Q: What are the two sequences?

A: The target, acyloxyacyl hydrolase from Pseudomonadota: MLVLAEPSRGETPRHEPRYGVTIYAARISSERTWQHVIRNPFGADYADAFLLVGALSRVWAERREGALLLEAEMQAAYNFGEQHHWEFNAAPLVARWQRFPWNERVATSAAFGIGLSWSTEVPELEVKLEGDSRQLLVYWMLELTAGPPRGRWAASLRLHHRSGGFGLLADDGGMNAIGIGVRYRF

The starting minibinder: KDKDDKDKDDDKDKDDDDKDKDDDDDKKKIAGAALLSLFAAMAKAIKDDDPEAALLALIKAFPFALYI

Computed backbone of the complex, before any changes:
């Protein structure tokens, strides 16, 4: 990997990390709205349905002197527990805010991304809970990360969401999952 | 289920009973079309390598995510 990094031999650093990998495990909530899950995550109802997710992202723009990043993300999620299938999600646009007053103690970011979700089959749990679903839905996510200042590692907390998009893709279906994992920037 | 080929005189009056359903369906269609337009704006911004347009589209899409 030395060859890829080309040039930072004792000079000032020239490049911020441009890529990220995020790995998280999530549990699907049986609550009808994501707001109920966020307000009371320990008291919300959950299904015996889980995700193991690997996501890759790239920064393609920054603004506000690095406080705001625009990223693209793609991910593969394996659904297991009471349903078993793969789900492939892309968020071509993610906004990440990474300037908070406490960042010198805990490097913190908050992100929102939206795009599309493709499930290899119609998710059985979404049909059970919502009456119907489809393989292709809207994907969106909210993420908080926290980690050591000036480090490349962070803990990640994520809301992982599929939706019909006001009938754009489906009238019914969708899901909310809360996930915890790690993010590594490089 | 009624077919359009049989009810020529009734084609003016389709959703004749459930006013609340019609309202919700119309709002849903409008929101869906707006979301589609925002996805198109995002795709164009990415194609054009235009971060300002991409950010604007994403900010506009955020309120829709809160309601889906």
């Amino acid at each position: 990997m030395l060859v890829l990094a080309e040039p930072s031999r004792g000079e000032t650093p020239r490049h911020e990390p441009r890529y990220g990998v995020t790995i998280y495990a999530a549990r699907i909530s049986s609550e009808r709205t994501w707001q109920h899950v966020i307000r009371n995550p320990f008291g919300a109802d959950y299904a015996d349905a889980f995700l193991l997710v690997g996501a890759l992202s790239r920064v393609w723009a920054e603004r506000r002197e690095g406080a705001l990043l625009l990223e693209a993300e793609m991910q593969a999620a394996y659904n297991f527990g009471e349903q078993h299938h793969w789900e492939f999600n892309a968020a071509p646009l993610v906004a990440r805010w990474q300037r908070f007053p406490w960042n010198e103690r805990v490097a913190t970011s908050a992100a929102f991304g939206i795009g599309l979700s493709w499930s290899t089959e119609v998710p059985e749990l979404e049909v059970k809970l919502e009456g119907d679903s489809r393989q292709l839905l809207v994907y969106w996510m909210l993420e908080l990360t926290a980690g050591p200042p000036r480090g490349r590692w962070a803990a990640s907390l994520r809301l992982h969401h599929r939706s019909g998009g006001f009938g754009l893709l489906a009238d019914d279906g969708g899901m909310n999952a809360i996930g915890i994992g790690v993010r590594y920037r490089f | 289920k009624d077919k359009d080929d049989k009810d020529k005189d009734d084609d003016k009056d389709k959703d004749d009973d459930d006013k609340d359903k019609d309202d919700d369906d119309d709002k849903k269609k409008i929101a869906g079309a707006a979301l589609l337009s925002l996805f198109a704006a995002m795709a164009k911004a990415i194609k054009d390598d235009d971060p300002e347009a991409a950010l604007l589209a994403l900010i506009k899409a955020f309120p829709f995510a809160l309601y889906i």

Q: Where do they meet?

A: The binder's two helices lie across a largely hydrophobic face of the target's strands, including W60, L93, F112 and I114, and a loop carrying F166 and L168. All structures and outcomes here are model predictions, plausible but unverified by measurement.

Q: The first trial is E52D, where the binder's E52 forms a salt bridge with target R63. Is the binder improved?

A: It appears so in the prediction. D52 keeps the bridge, and binder D49 gains a hydrogen bond to target W60. The shorter acid may hold this end more snugly. This becomes the parent, the design that further substitutions build on.

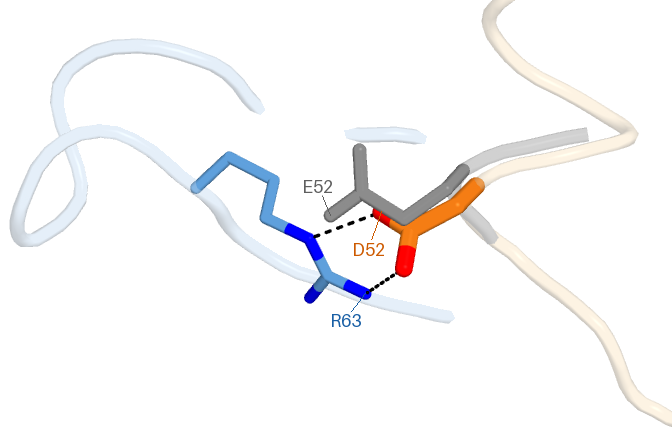
E52D beside target R63, with the old side chain gray, the new one orange and target residues blue. Dashes in these pictures mark polar contacts in a single prediction; the text counts only contacts that most of the models share.

Q: Next come L58N, F64L and I68M. L58 touches the target's L93, V94, A95 and F112, F64 its F166, and I68 its W140, H161 and F166 loop. How would you describe the impact on binding?

A: Positive, most likely, and all three carry forward. N58 hydrogen-bonds to the backbone of target L93 and F112, L64 keeps F166, and M68 reaches V138. Satisfying backbone polar groups may help, but no substitution is isolated.

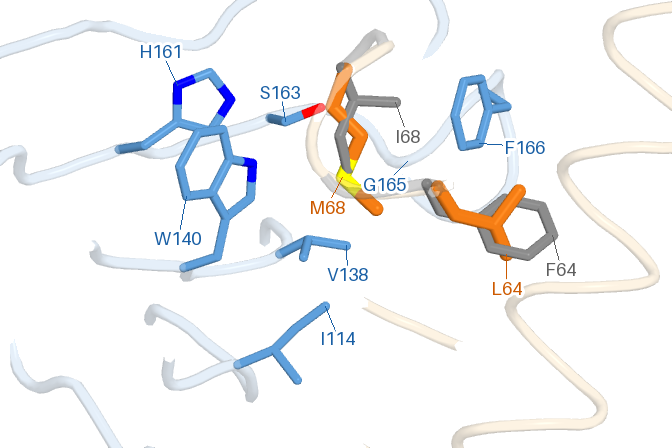
I68M and F64L near target V138, W140, S163 and F166.

Q: Binder D17 has no lasting target contact. How does D17G stack up against the parent?

A: Roughly level in predicted binding, so the parent stays. Glycine makes no contact either, probably being too far from the site to matter.

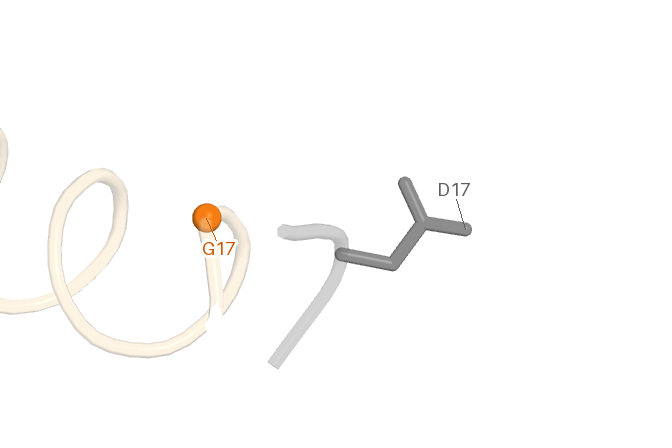
D17G, with the old binder laid onto the new pose and no target residue close enough to draw.

Q: Binder F39 rests on the target's G115, L116, V138 and L168, D49 hydrogen-bonds to W60, and F62 touches F112. Do F39W, D49E and F62W improve things?

A: It appears not; predicted binding worsens sharply. W39 loses target V138 and E49 loses W60, though W62 adds L142. The larger rings may displace the binder's tail, which loses backbone hydrogen bonds.

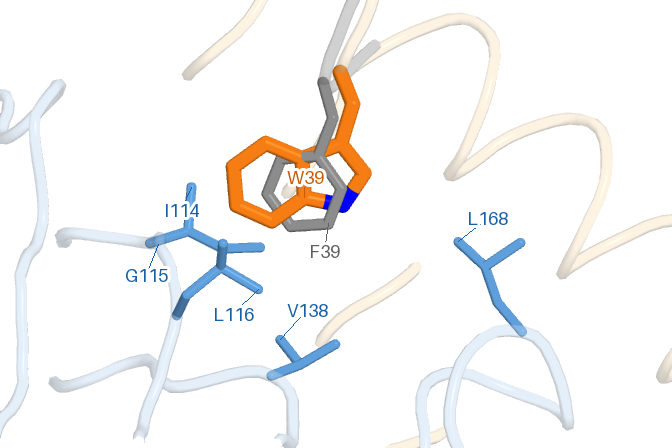
F39W among target G115, L116, V138 and L168.

Q: What is the impact of L36V, I46F and D50E? L36 meets target L168, I46 meets W60 and P92, and D50 grazes W60.

A: Strongly negative, most likely. The model cannot place this variant reliably, so there are no new contacts to explain why.

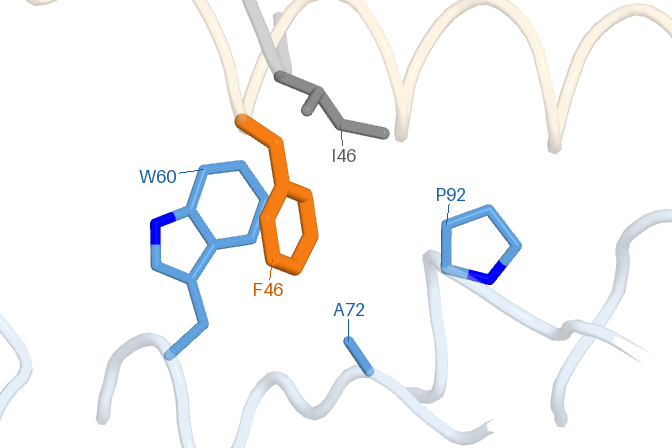
I46F near target W60 and P92, with the variant laid onto the parent's pose.

Q: How does a variant with L36I, A54G and L66D compare? L36 touches target L168, A54 touches W60 and L93, and L66 lies against W34, with backbone hydrogen bonds to W34 and Q35.

A: Far behind the parent in the prediction, again without a trustworthy pose. Glycine can destabilize a helix and aspartate suits an aromatic neighbor poorly, but the cause is unresolved.

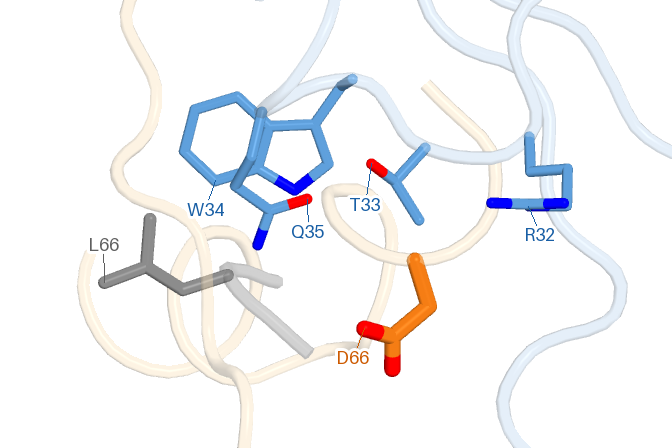
L66D near target W34 and Q35, with the variant laid onto the parent's pose.

Q: Binder M42 contacts the target's L93 and I114, L55 its L68, and F62 its F112. Is the design improved by M42E, L55F and F62Y?

A: It appears not; modelled binding is much worse. F55 and Y62 broaden their contacts, but E42 loses target I114. A charge on this greasy patch is one plausible cause.

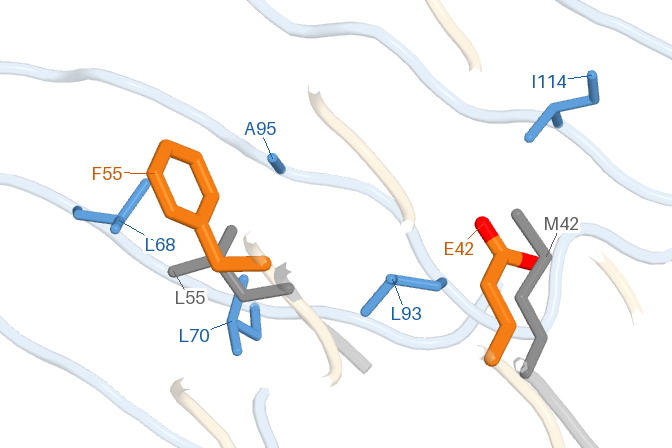
L55F and M42E near target L68, L70, L93, A95 and I114.

Q: Binder L35 sits against target G165 and L168. How would you describe the impact of L35D?

A: Very negative, most likely. D35 keeps those neighbors and adds F166, but burying a carboxylate without a partner probably costs more than the contact returns.

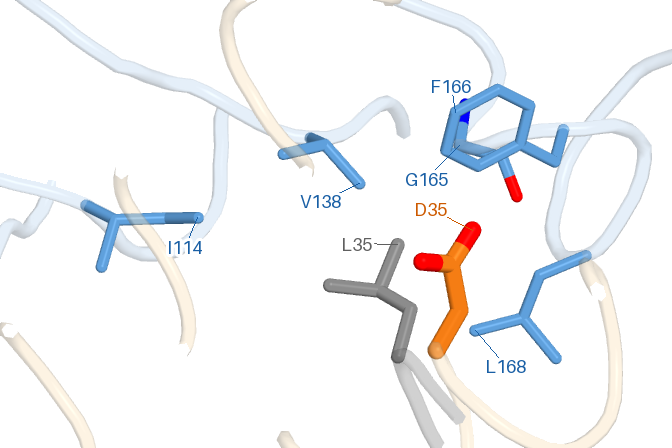
L35D beside target G165, F166 and L168.

Q: How does A54F stack up, given that binder A54 nestles against target W60 and L93?

A: Far behind the parent, by prediction. The ring adds target L70 and P92, but binder I46 loses W60 and P92, and N58 loses its hydrogen bond to F112. The bulk seems to crowd out its neighbors.

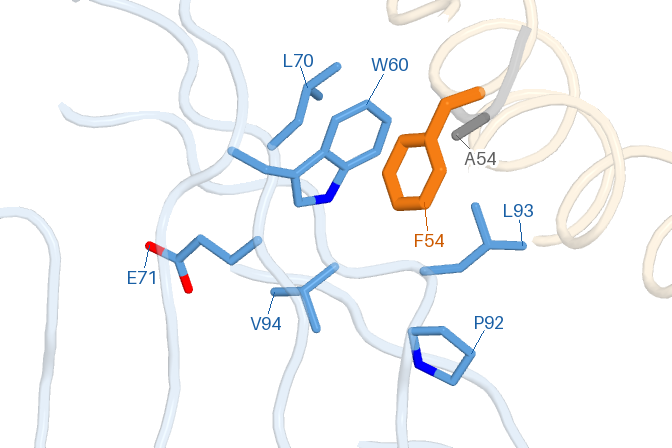
A54F among target W60, L70, P92 and L93.

Q: Binder K28 leans on target F166 and forms a salt bridge with D171. Does K28A improve the binder?

A: It appears not; predicted binding hardly changes, and the parent stays. Alanine loses the bridge and only brushes F166, suggesting that lysine contributes little here.

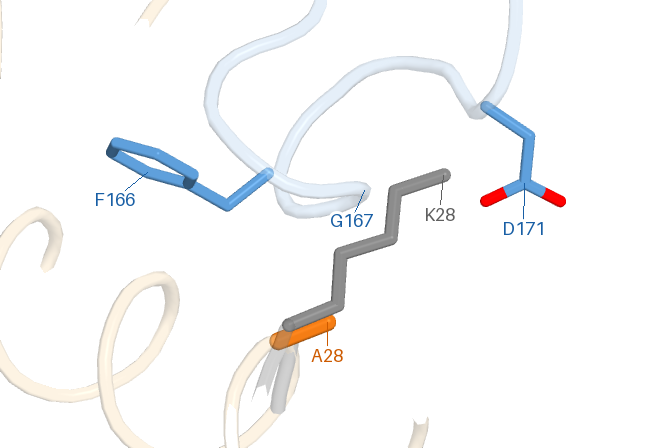
K28A near target F166 and D171.

Q: And the impact of K28R, A31Q and P63K? K28 pairs with target D171, both it and A31 touch F166, and P63 has no steady partner.

A: Positive, most likely, and this becomes the parent. R28 keeps both partners, Q31 touches F166, K63 stays unengaged, and binder F62 gains target L142. Removing proline may steady the second helix, though the three effects cannot be separated.

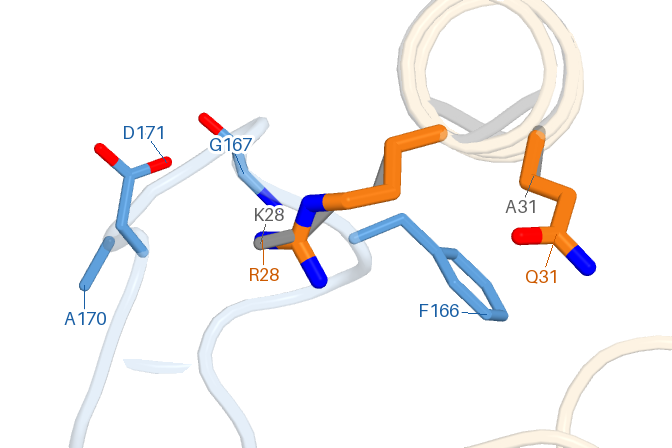
K28R and A31Q near target F166 and D171.

Q: Binder L35 touches the target's G165 and L168, D49 now its R9, and L55 its L68. How does a variant with L35W, D49Y and L55F compare?

A: Far behind, as modelled. W35 trades target L168 for I114 and F166, Y49 disengages, and F55 adds L70 and A95. Binder R28 loses its salt bridge, so the larger rings may shift the helices.

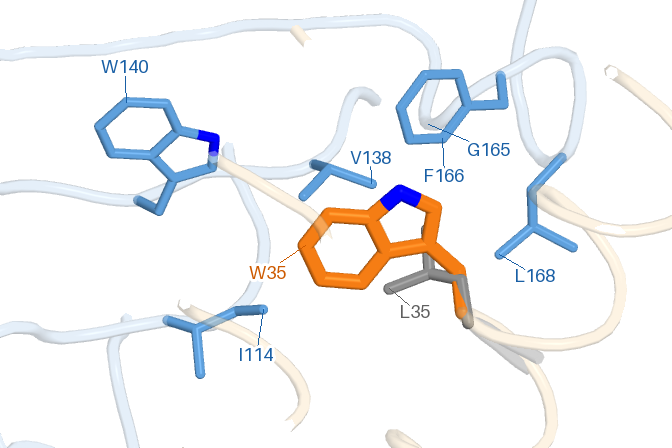
L35W among target I114, G165, F166 and L168.

Q: Is the binder improved by M42R, where methionine lies against target L93 and I114?

A: It appears not; predicted binding worsens. R42 gains target P92 but loses I114, as glutamate did, and binder N58 loses its hydrogen bond to F112. This patch seems to disfavor either charge.

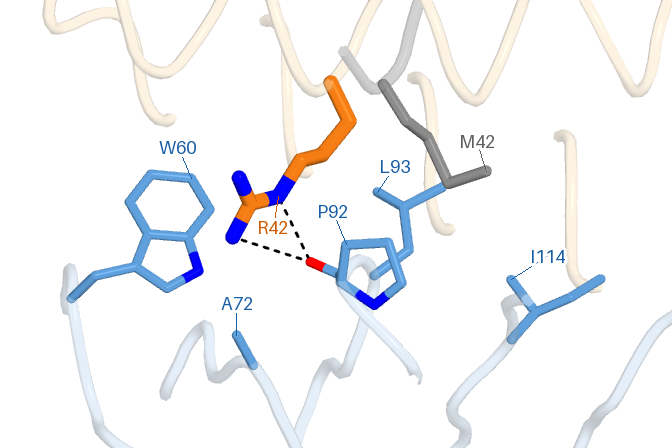
M42R near target P92, L93 and I114.

Q: How would you describe the impact of G32V, A61V and A65L? Binder G32 skims the target's F166 loop, A61 touches I114, and A65 touches F112 and W140.

A: Strongly negative, most likely. V32 presses into the loop, V61 adds F112, and L65 keeps its partners, but binder R28 and Y67 lose F166. Together, the larger side chains may wedge the surfaces apart.

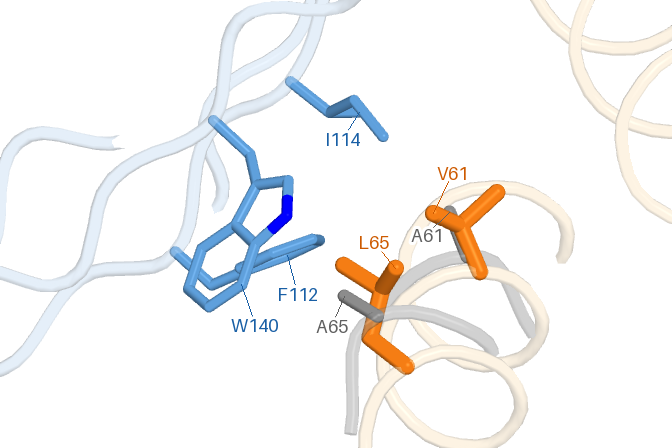
A65L and A61V against target F112, I114 and W140.

Q: How does a variant with R28L, F39M and F62W stack up? R28 contacts the target's F166 and D171, F39 its G115, V138 and L168, and F62 its F112 and L142.

A: Behind the parent in predicted binding. L28 loses the salt bridge, M39 trades V138 and L168 for L116, and W62 keeps its partners. Poorer filling at 39 could matter, but both substitutions there come with F62W.

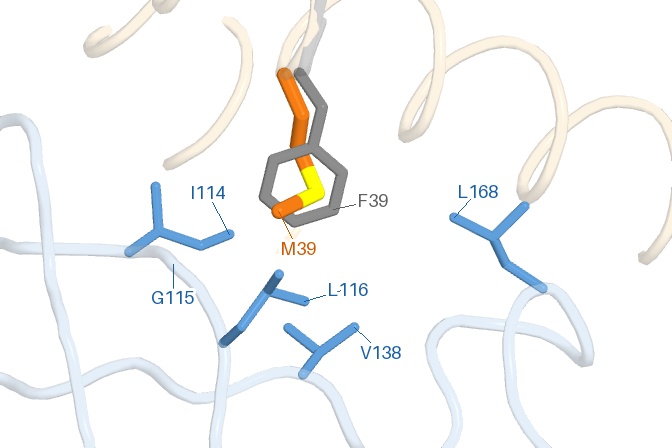
F39M among target G115, L116, V138 and L168.

Q: Which design is best overall?

A: The one carrying K28R, A31Q, E52D, L58N, P63K, F64L and I68M, with a confidently modelled interface and far better predicted binding than the start: KDKDDKDKDDDKDKDDDDKDKDDDDDKRKIQGAALLSLFAAMAKAIKDDDPDAALLANIKAFKLALYM

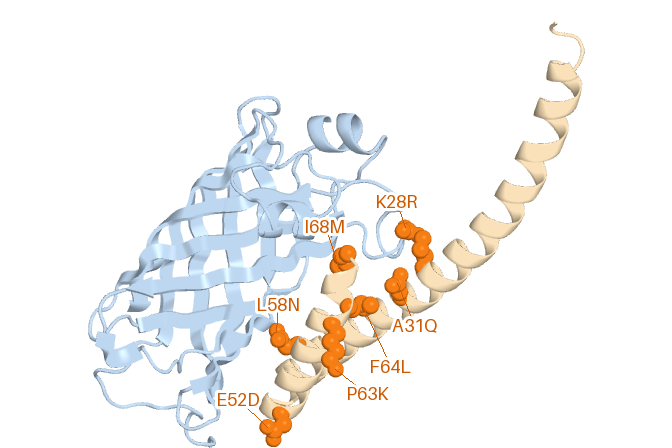
The final complex, with the target pale blue, the binder pale orange and the side chains that differ from the start as orange spheres.

Q: What does this target want from a binder?

A: The predictions favor a closely fitted hydrophobic core: leucine at binder 35 against target G165 and L168, methionine at 42 against L93 and I114, and alanine at 54 against W60. Aspartate is favored over glutamate at 52, facing target R63.

Grouped substitutions give weaker support for phenylalanine at binder 39 and 62, small residues at 32, 61 and 65, asparagine at 58 to meet the target's backbone, and R28, Q31, L64 and M68 around target F166. The predictions argue against charge at 35 or 42 and bulk at 54, even where it brings new contacts.